# Design review: an antibody Fv against a Zetaproteobacteria (2Fe-2S) ferredoxin domain protein

The starting design is an antibody Fv that sits across two helical stretches and the nearby loops of a (2Fe-2S) ferredoxin domain-containing protein from Zetaproteobacteria.

Starting design: VH: QVQLVQSGAEVKKPGSSVKVSCKASGGSFSSYAWSWVRQAPGQGLEYLGYIYLKLNLENYNEKFKGRVTITADKSTSTAYMELSSLRSEDTAVYYCARLTMPIVPDIDNEDVWGQGTMVTVSS VL: DVVMTQSPLSLPVTLGQPASISCRSSQSLLISDGNTYLNWFQQRPGQSPRRLIYKVSNRDSGVPDRFSGSGSGTDFTLKISRVEAEDVGVYYCMQTRTASLTFGQGTKLEIK

Target: MNNEAASDKQPSIEVCFGPECSDLGGRELAAELEAQGLKCIEGDCRDQCPNAPLVLVNNRMITDASVQKVLSRVNAE

Computed backbone of the complex, before any changes:
Amino acid sequence: MNNEAASDKQPSIEVCFGPECSDLGGRELAAELEAQGLKCIEGDCRDQCPNAPLVLVNNRMITDASVQKVLSRVNAE
Amino acid sequence: QVQLVQSGAEVKKPGSSVKVSCKASGGSFSSYAWSWVRQAPGQGLEYLGYIYLKLNLENYNEKFKGRVTITADKSTSTAYMELSSLRSEDTAVYYCARLTMPIVPDIDNEDVWGQGTMVTVSS
Amino acid sequence: DVVMTQSPLSLPVTLGQPASISCRSSQSLLISDGNTYLNWFQQRPGQSPRRLIYKVSNRDSGVPDRFSGSGSGTDFTLKISRVEAEDVGVYYCMQTRTASLTFGQGTKLEIK
């Protein structure tokens, strides 16, 4: 086997879609990430709504999330 | 300085497959997306897909779904594009390219293109 | 898919005169990071494409100052302030806002 196989390190990405998080752009953020080929799953605020948008990458939270912060995190892991 | 060197021209019969290689030098292979673009004679550029090994991601132009497979070999820093069930309208120059895109970190902000591989499909 | 539409498709220009190429996208190319993912490529006869402009207005290294890009949202323009003989070729806009990359149809620039 050549070492050609794609990495099996596909990050889990969970985006909070609670009402407050959605008002601050969580759904738009998920759509932008999915447009780049990343899969996002729906999550809840984890009691962090004041710090929305909220995204977990491999179960580690990003507060005040942006597409750039998420992409930076996924490429760092 | 990254360079992309592609395999040589091919002449194929309809119904067969072709696999074009693209060897990258001078860079971290897994940290970039490797895209494939084709250009039929006298026509514009047409995206086929990419592979990004770091995140185990592949993307394909839906027009070619089921006929295009993009793979890569990290150990040789080589990307491959295979197109099956060839038709005469698949006659084109096939390019590999490292294109800047949001999902790939903006490490050195440089697009790089291979020299192109002419694939001719004729009976 | 994001549809990219270029105008004109054929552009005859007198040496030393300005040239302008329009590109329109079917949806905004802006991402919430503040960047707009619209690129311009040049393909000289017999050569591979070469990027001239990325993220609307940023010139690549080695690209002459006579090339400039502008625009926002869905409407973009590539300008050449004074066309030179070496500028002959086909110019493409291309979006990377989405993973399904798309090119405009191309604009063939010729010296008349």

Numbering is sequential along each chain and follows no antibody scheme. All structures and outcomes here are computed rather than measured, with binding predicted from how a model scores the interface.

On one helical stretch, target Q36 packs against heavy-chain P102 and I103 and light-chain A99, while its backbone hydrogen bonds to heavy-chain Y50. On the other, target N75 hydrogen bonds with heavy-chain Y52, K54 and I103. CDR-L1 spans both stretches at target E32, V67 and Q68, and CDR-H2 reaches the target's N-terminal segment.

Each trial is built on and compared with the incumbent, the best design so far.

## 1. Light-chain R97G+T98I

Light-chain R97G+T98I, in CDR-L3, greatly reduces predicted binding and is dropped. In the incumbent, the R97 backbone hydrogen bonds to target Q36, and T98 only grazes target A35 and Q36. The variant cannot be placed reliably on the target. Glycine may loosen the loop that presents this backbone bond, but the two mutations are not separated.

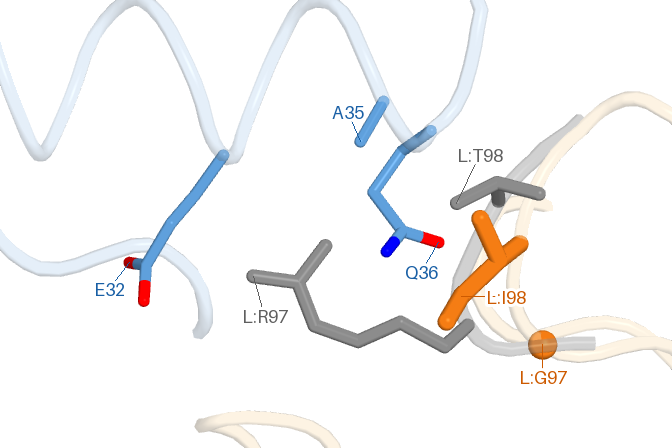
Light-chain R97G+T98I near target E32, A35 and Q36, with old side chains in gray, new ones in orange and target residues in blue. The close-ups each come from a single predicted structure, whose polar contacts are dashed; the discussion ignores those that don't recur across predictions.

## 2. Heavy-chain I103L

Heavy-chain I103L, in CDR-H3, leaves predicted binding essentially unchanged, so the incumbent stays. Isoleucine packs against target Q36 and L38 and bonds to target N75 through its backbone. Leucine keeps the L38 and N75 contacts and meets Q36 with a backbone hydrogen bond instead. Either branching pattern seems to fit here.

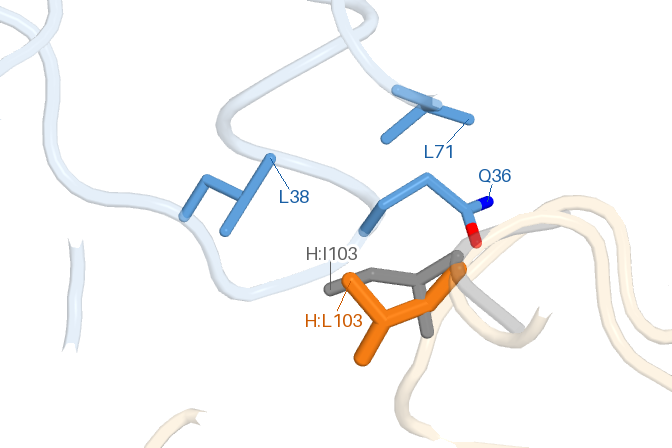
Heavy-chain I103L beside target Q36, L38 and L71.

## 3. Heavy-chain I107E + light-chain R97K+T98V

Heavy-chain I107E with light-chain R97K+T98V gives a poorer predicted binder and is not kept. Heavy-chain position 107, in CDR-H3, has no stable target contact before or after. Light-chain K97 retains the backbone bond to target Q36, and V98 is as peripheral as the threonine it replaces. The contacts do not explain the loss.

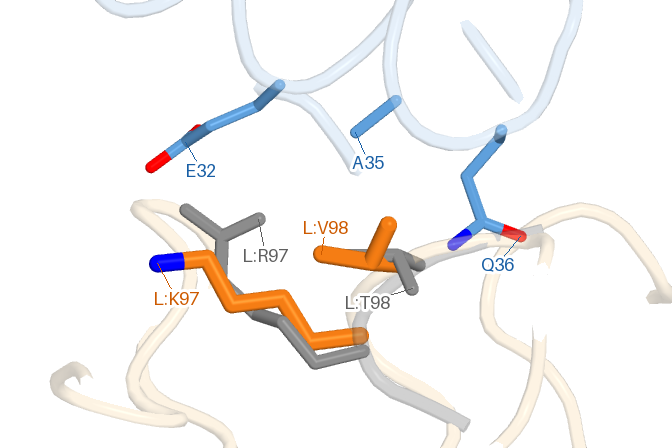
Light-chain R97K+T98V with target E32, A35 and Q36.

## 4. Heavy-chain I103H

Heavy-chain I103H is predicted to be severely damaging and is discarded. Where isoleucine lies against target Q36 and L38, histidine leaves the complex without a dependable pose. Since leucine is tolerated, the likely need is an aliphatic side chain, which a flat, polar ring imitates poorly.

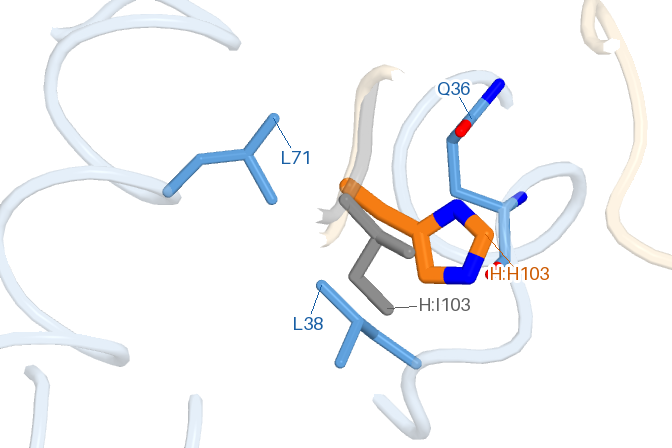
Heavy-chain I103H among target Q36, L38 and L71.

## 5. Heavy-chain P102L+I103G + light-chain R97K

Heavy-chain P102L+I103G with light-chain R97K is far inferior by the score, and the incumbent stands. All three original residues contact target Q36, whereas the variant's placement is uncertain. Removing the side chain that covers target L38 is a plausible cause, and trading away a proline while adding a glycine could also slacken CDR-H3. No single mutation can be blamed.

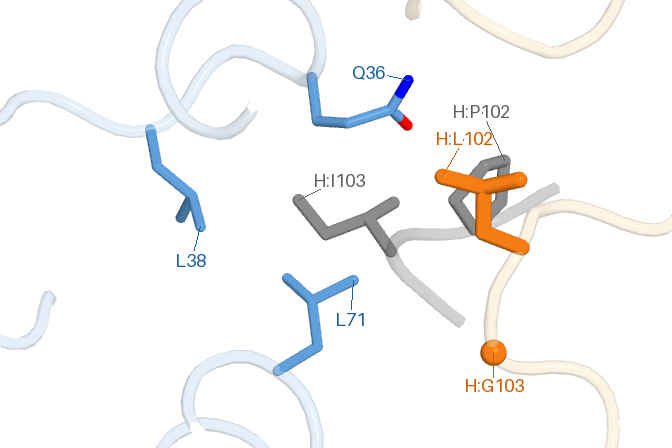
Heavy-chain P102L+I103G overlaid on the incumbent's pose, with target Q36, L38 and L71.

## 6. Heavy-chain L55T

With heavy-chain L55T, in CDR-H2, predicted binding is reduced, so leucine stays. Leucine bridges target P11 and V74, but threonine reaches only V74. Elsewhere, heavy-chain L57 gains packing against target L38, and heavy-chain I103 loses it against target Q36. A shorter, more polar side chain probably covers the nonpolar patch between loop and helix less well.

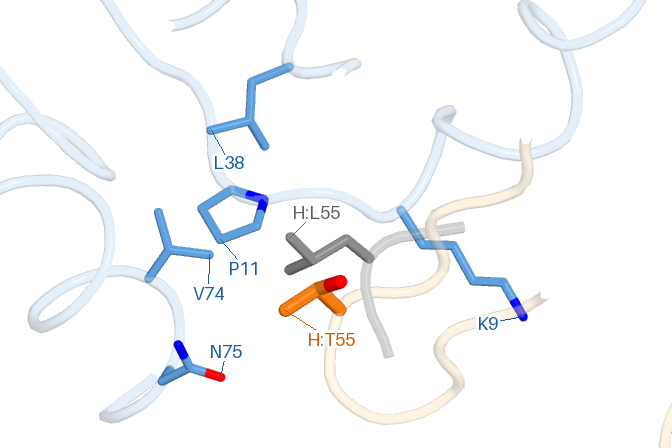
Heavy-chain L55T with target K9, P11, L38, V74 and N75.

## 7. Heavy-chain L55E+L57Y + light-chain D33L

Heavy-chain L55E+L57Y with light-chain D33L makes a much poorer predicted binder and is set aside. In the incumbent, heavy-chain L55 rests on target P11 and V74, heavy-chain L57 skims target Q10, G37 and L38, and light-chain D33 meets target Q68. No trustworthy pose emerges for the variant. A charge on the nonpolar patch may be costly, though the other mutations could contribute.

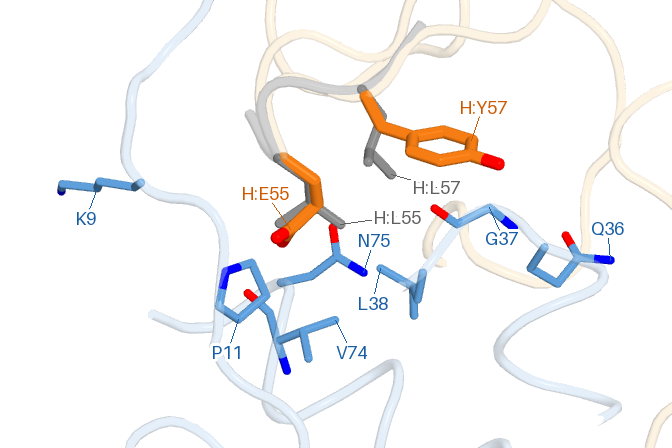
Heavy-chain L55E+L57Y overlaid on the incumbent's pose, near target P11, G37, L38 and V74.

## 8. Heavy-chain L55S + light-chain A99L

Heavy-chain L55S with light-chain A99L sharply reduces predicted binding and is not carried forward. The modelled complex is too uncertain to show new contacts. Serine presumably gives up leucine's coverage of target P11 and V74. Light-chain A99 lies close enough to bond backbone to backbone with target A35, so a larger residue there may also crowd the helix.

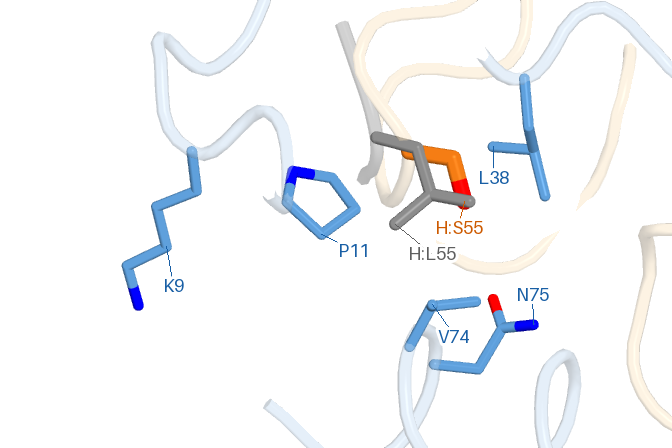
Heavy-chain L55S overlaid on the incumbent's pose, near target P11, V74 and N75.

## 9. Heavy-chain N56W + light-chain I31N

Heavy-chain N56W with light-chain I31N is predicted to be highly damaging, leaving the incumbent in place. The original residues touch target A6 and V67 respectively, and the variant finds no reliable seat. Tryptophan may be too bulky beside the target's N-terminal segment, or asparagine too polar for the valine. This trial cannot distinguish the two.

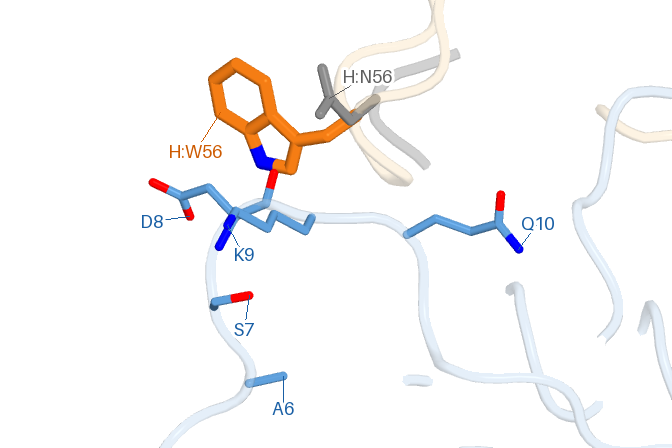
Heavy-chain N56W alongside target A6, S7, D8, K9 and Q10.

## 10. Heavy-chain L53S+L57Y + light-chain R97N

Heavy-chain L53S+L57Y with light-chain R97N is inferior by the score and is dropped. Heavy-chain S53 loses leucine's contact with target A6, heavy-chain Y57 settles against target G37, and light-chain N97 preserves the backbone bond to target Q36. The pose shifts: light-chain D33 bonds to the backbone of target Q68, while heavy-chain I103 stops packing against target Q36. The new contacts apparently do not make up for what is disturbed.

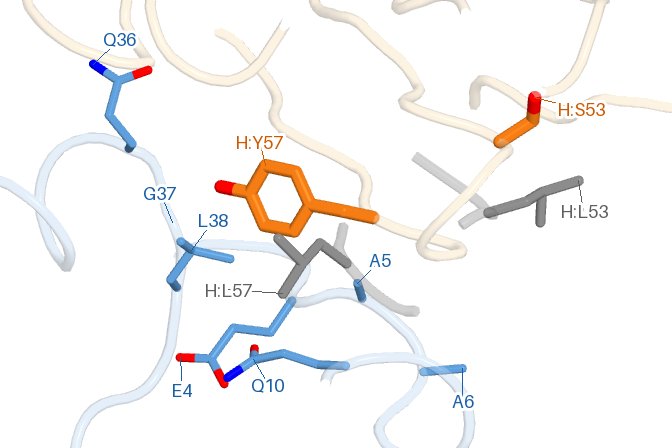
Heavy-chain L53S+L57Y with target A6, Q10, G37 and L38.

## 11. Heavy-chain P105M + light-chain S32D

Heavy-chain P105M with light-chain S32D is predicted to be tolerated, with no clear gain, and is not adopted. Methionine extends proline's contact with target N75 to L71 and S72. Aspartate gives up serine's hydrogen bonds to target E32, perhaps through charge repulsion, and bonds to the backbone of target V67 and Q68. The Fv shifts, and heavy-chain P102 and I103 lose their packing against target Q36. Gains on one helical stretch seem to cancel losses on the other.

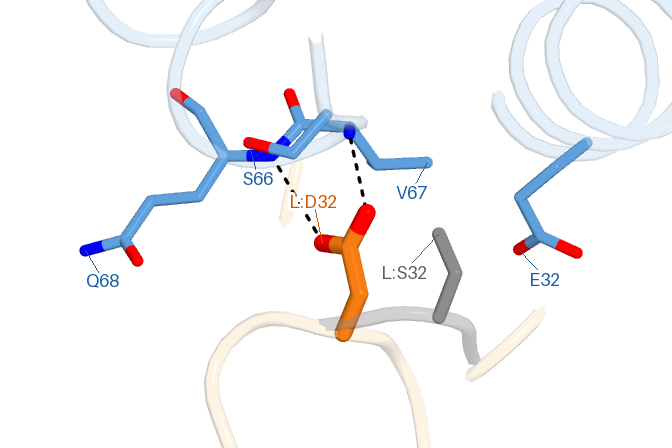
Light-chain S32D with target E32, S66, V67 and Q68.

## 12. Heavy-chain L53Y

After heavy-chain L53Y, in CDR-H2, predicted binding is about the same, and the starting design remains the incumbent. Leucine touches target A6, whereas tyrosine makes no lasting contact. That packing therefore appears to be worth little.

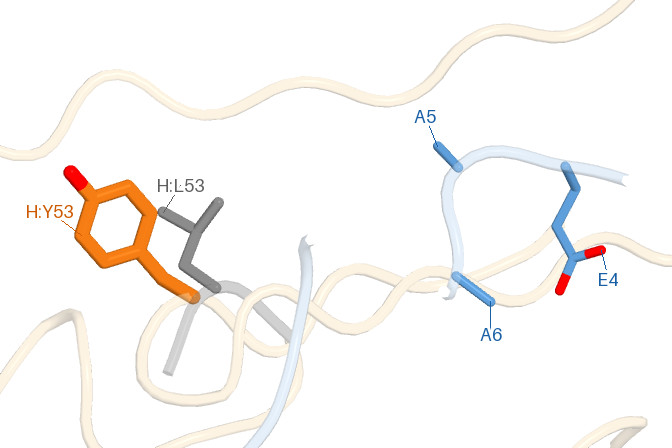
Heavy-chain L53Y near target E4, A5 and A6.

## 13. Heavy-chain P102I

Heavy-chain P102I improves predicted binding, and this variant becomes the incumbent. Proline packs against target Q36 alone, while isoleucine also reaches target L71. Light-chain I31 gains packing against target E32, and light-chain D33 gains a hydrogen bond to target Q68. The larger aliphatic side chain probably fills space between the helical stretches, although freeing the CDR-H3 backbone from proline may help too.

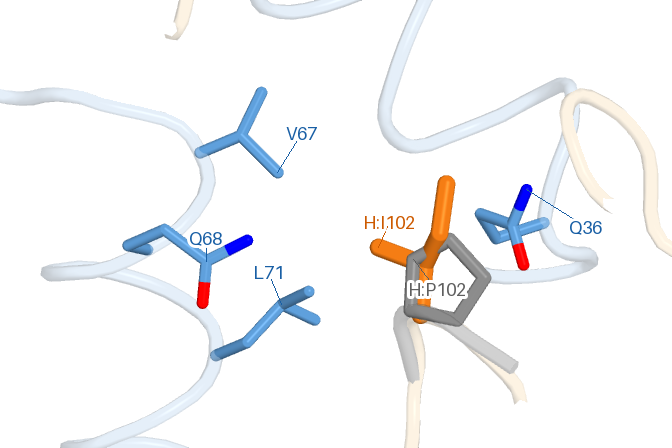
Heavy-chain P102I among target Q36, V67, Q68 and L71.

## 14. Light-chain I31L

Light-chain I31L, in CDR-L1, is roughly level with the incumbent by the score and is not kept. Isoleucine touches target E32 and V67, but leucine here touches only E32. Light-chain R97 gains a salt bridge to that glutamate, which may offset the lost packing.

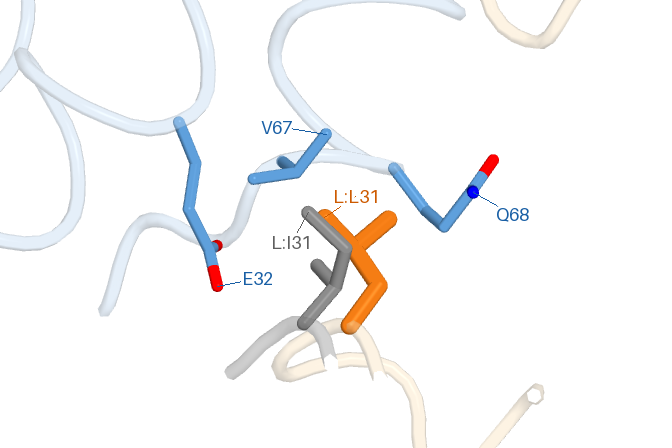
Light-chain I31L beside target E32, V67 and Q68.

## 15. Light-chain A99I

Light-chain A99I yields a poorer predicted binder, so alanine stays. Both residues bond backbone to backbone with target A35 and pack against target Q36, so the contacts offer no explanation. One possibility, consistent with trial 8, is that this close approach of CDR-L3 accommodates bulk poorly.

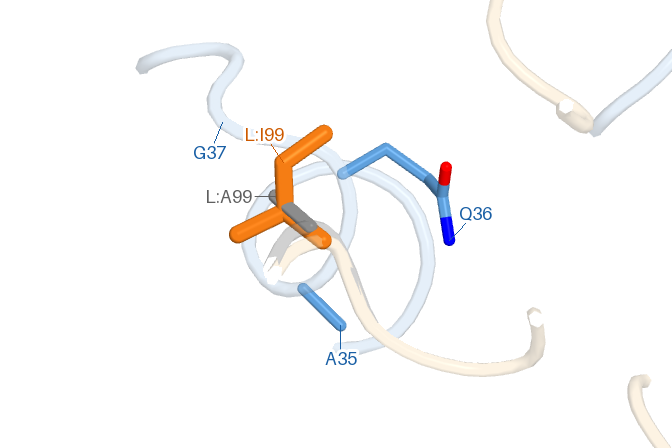
Light-chain A99I next to target A35, Q36 and G37.

## 16. Heavy-chain I103L + light-chain R97Y

Heavy-chain I103L with light-chain R97Y is predicted to be advantageous, and both join heavy-chain P102I in the incumbent. Beforehand, heavy-chain I103 retains only its backbone bond to target N75. Leucine keeps that bond and restores packing against target Q36 and L38. Light-chain Y97 maintains the backbone bond to target Q36, and neighbouring light-chain T98 now packs against target A35. Because I103L alone is neutral in trial 2, the gain may come from the tyrosine, from leucine fitting better beside heavy-chain I102, or from both.

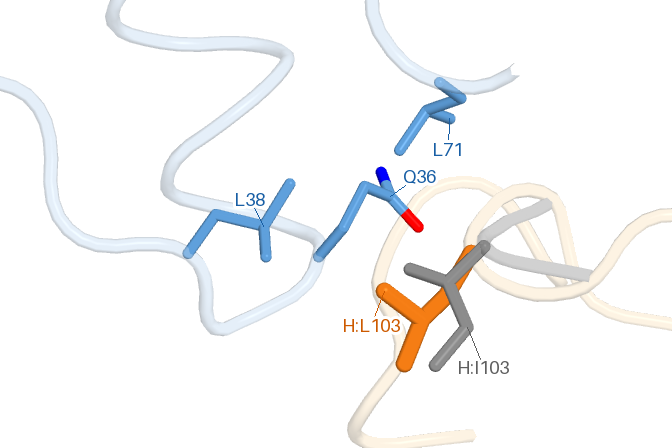
Heavy-chain I103L with target Q36, L38 and L71.

## 17. Heavy-chain T100P+P105E + light-chain I31L

Heavy-chain T100P+P105E with light-chain I31L is superior by the score, and all three are kept. Where heavy-chain P105 only packs against target N75, glutamate hydrogen bonds to that amide and lies against target L71. Heavy-chain position 100 makes no steady contact in either form, so any effect of proline is probably on loop shape. Light-chain L31 touches target E32 and V67, as isoleucine does.

Farther off, heavy-chain N56 gains a hydrogen bond to the backbone of target D8, heavy-chain L57 packs against target Q10, and light-chain Y37 loses a hydrogen bond to target Q68. The glutamate offers the most direct explanation, but no variant isolates it.

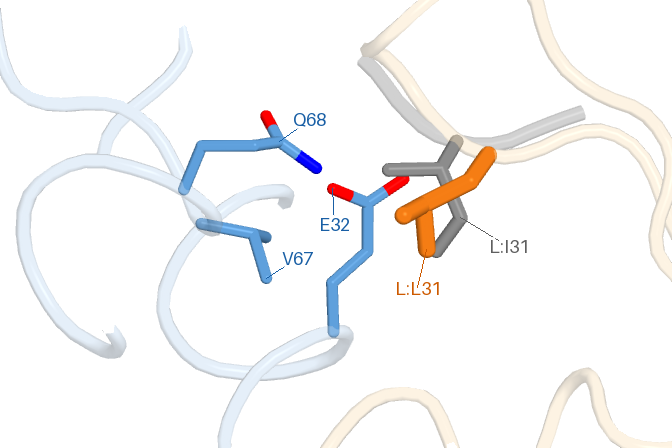
Light-chain I31L near target E32, V67 and Q68.

## The resulting design

The trial 17 variant is the best overall, a far better predicted binder than the start, with a confidently modelled interface. It carries heavy-chain T100P+P102I+I103L+P105E and light-chain I31L+R97Y.

Final design: VH: QVQLVQSGAEVKKPGSSVKVSCKASGGSFSSYAWSWVRQAPGQGLEYLGYIYLKLNLENYNEKFKGRVTITADKSTSTAYMELSSLRSEDTAVYYCARLPMILVEDIDNEDVWGQGTMVTVSS VL: DVVMTQSPLSLPVTLGQPASISCRSSQSLLLSDGNTYLNWFQQRPGQSPRRLIYKVSNRDSGVPDRFSGSGSGTDFTLKISRVEAEDVGVYYCMQTYTASLTFGQGTKLEIK

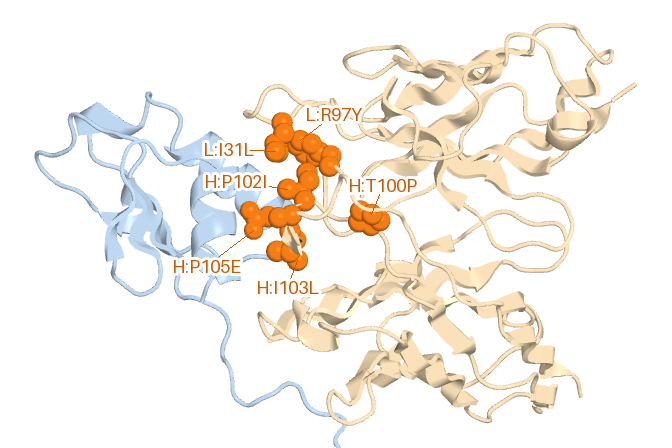
The whole final complex, with the target in pale blue, the binder in pale orange and side chains that differ from the start as orange spheres.

## What this target wants from a binder

The predictions favor a binder that holds target Q36 and N75 together, with aliphatic CDR-H3 side chains between them. Isoleucine at heavy-chain 102 is the only gain traced to a single mutation. Heavy-chain 103 suits leucine or isoleucine against target L38. Longer side chains at heavy-chain 105 reach target L71, and glutamate also joins heavy-chain Y52 and K54 in hydrogen bonding to target N75, though it is tested only in combination.

Around this core, the predictions favor leucine at heavy-chain 55 against target V74, isoleucine or leucine at light-chain 31, and a small residue such as alanine at light-chain 99. Polar light-chain S32 and D33 supply hydrogen bonds to target E32 and Q68. Light-chain 97 bonds to target Q36 through its backbone with several different side chains, tyrosine being the one in the best design. Heavy-chain 53 appears to matter little.

The clearest things to avoid are histidine at heavy-chain 103, threonine at heavy-chain 55 and isoleucine at light-chain 99, each of which reduces predicted binding on its own. Combined trials also argue, less directly, against other polar or charged residues at heavy-chain 55 and against glycine at heavy-chain 103 or light-chain 97. Contacts gained elsewhere at the expense of packing against target Q36 bring no predicted benefit in these trials.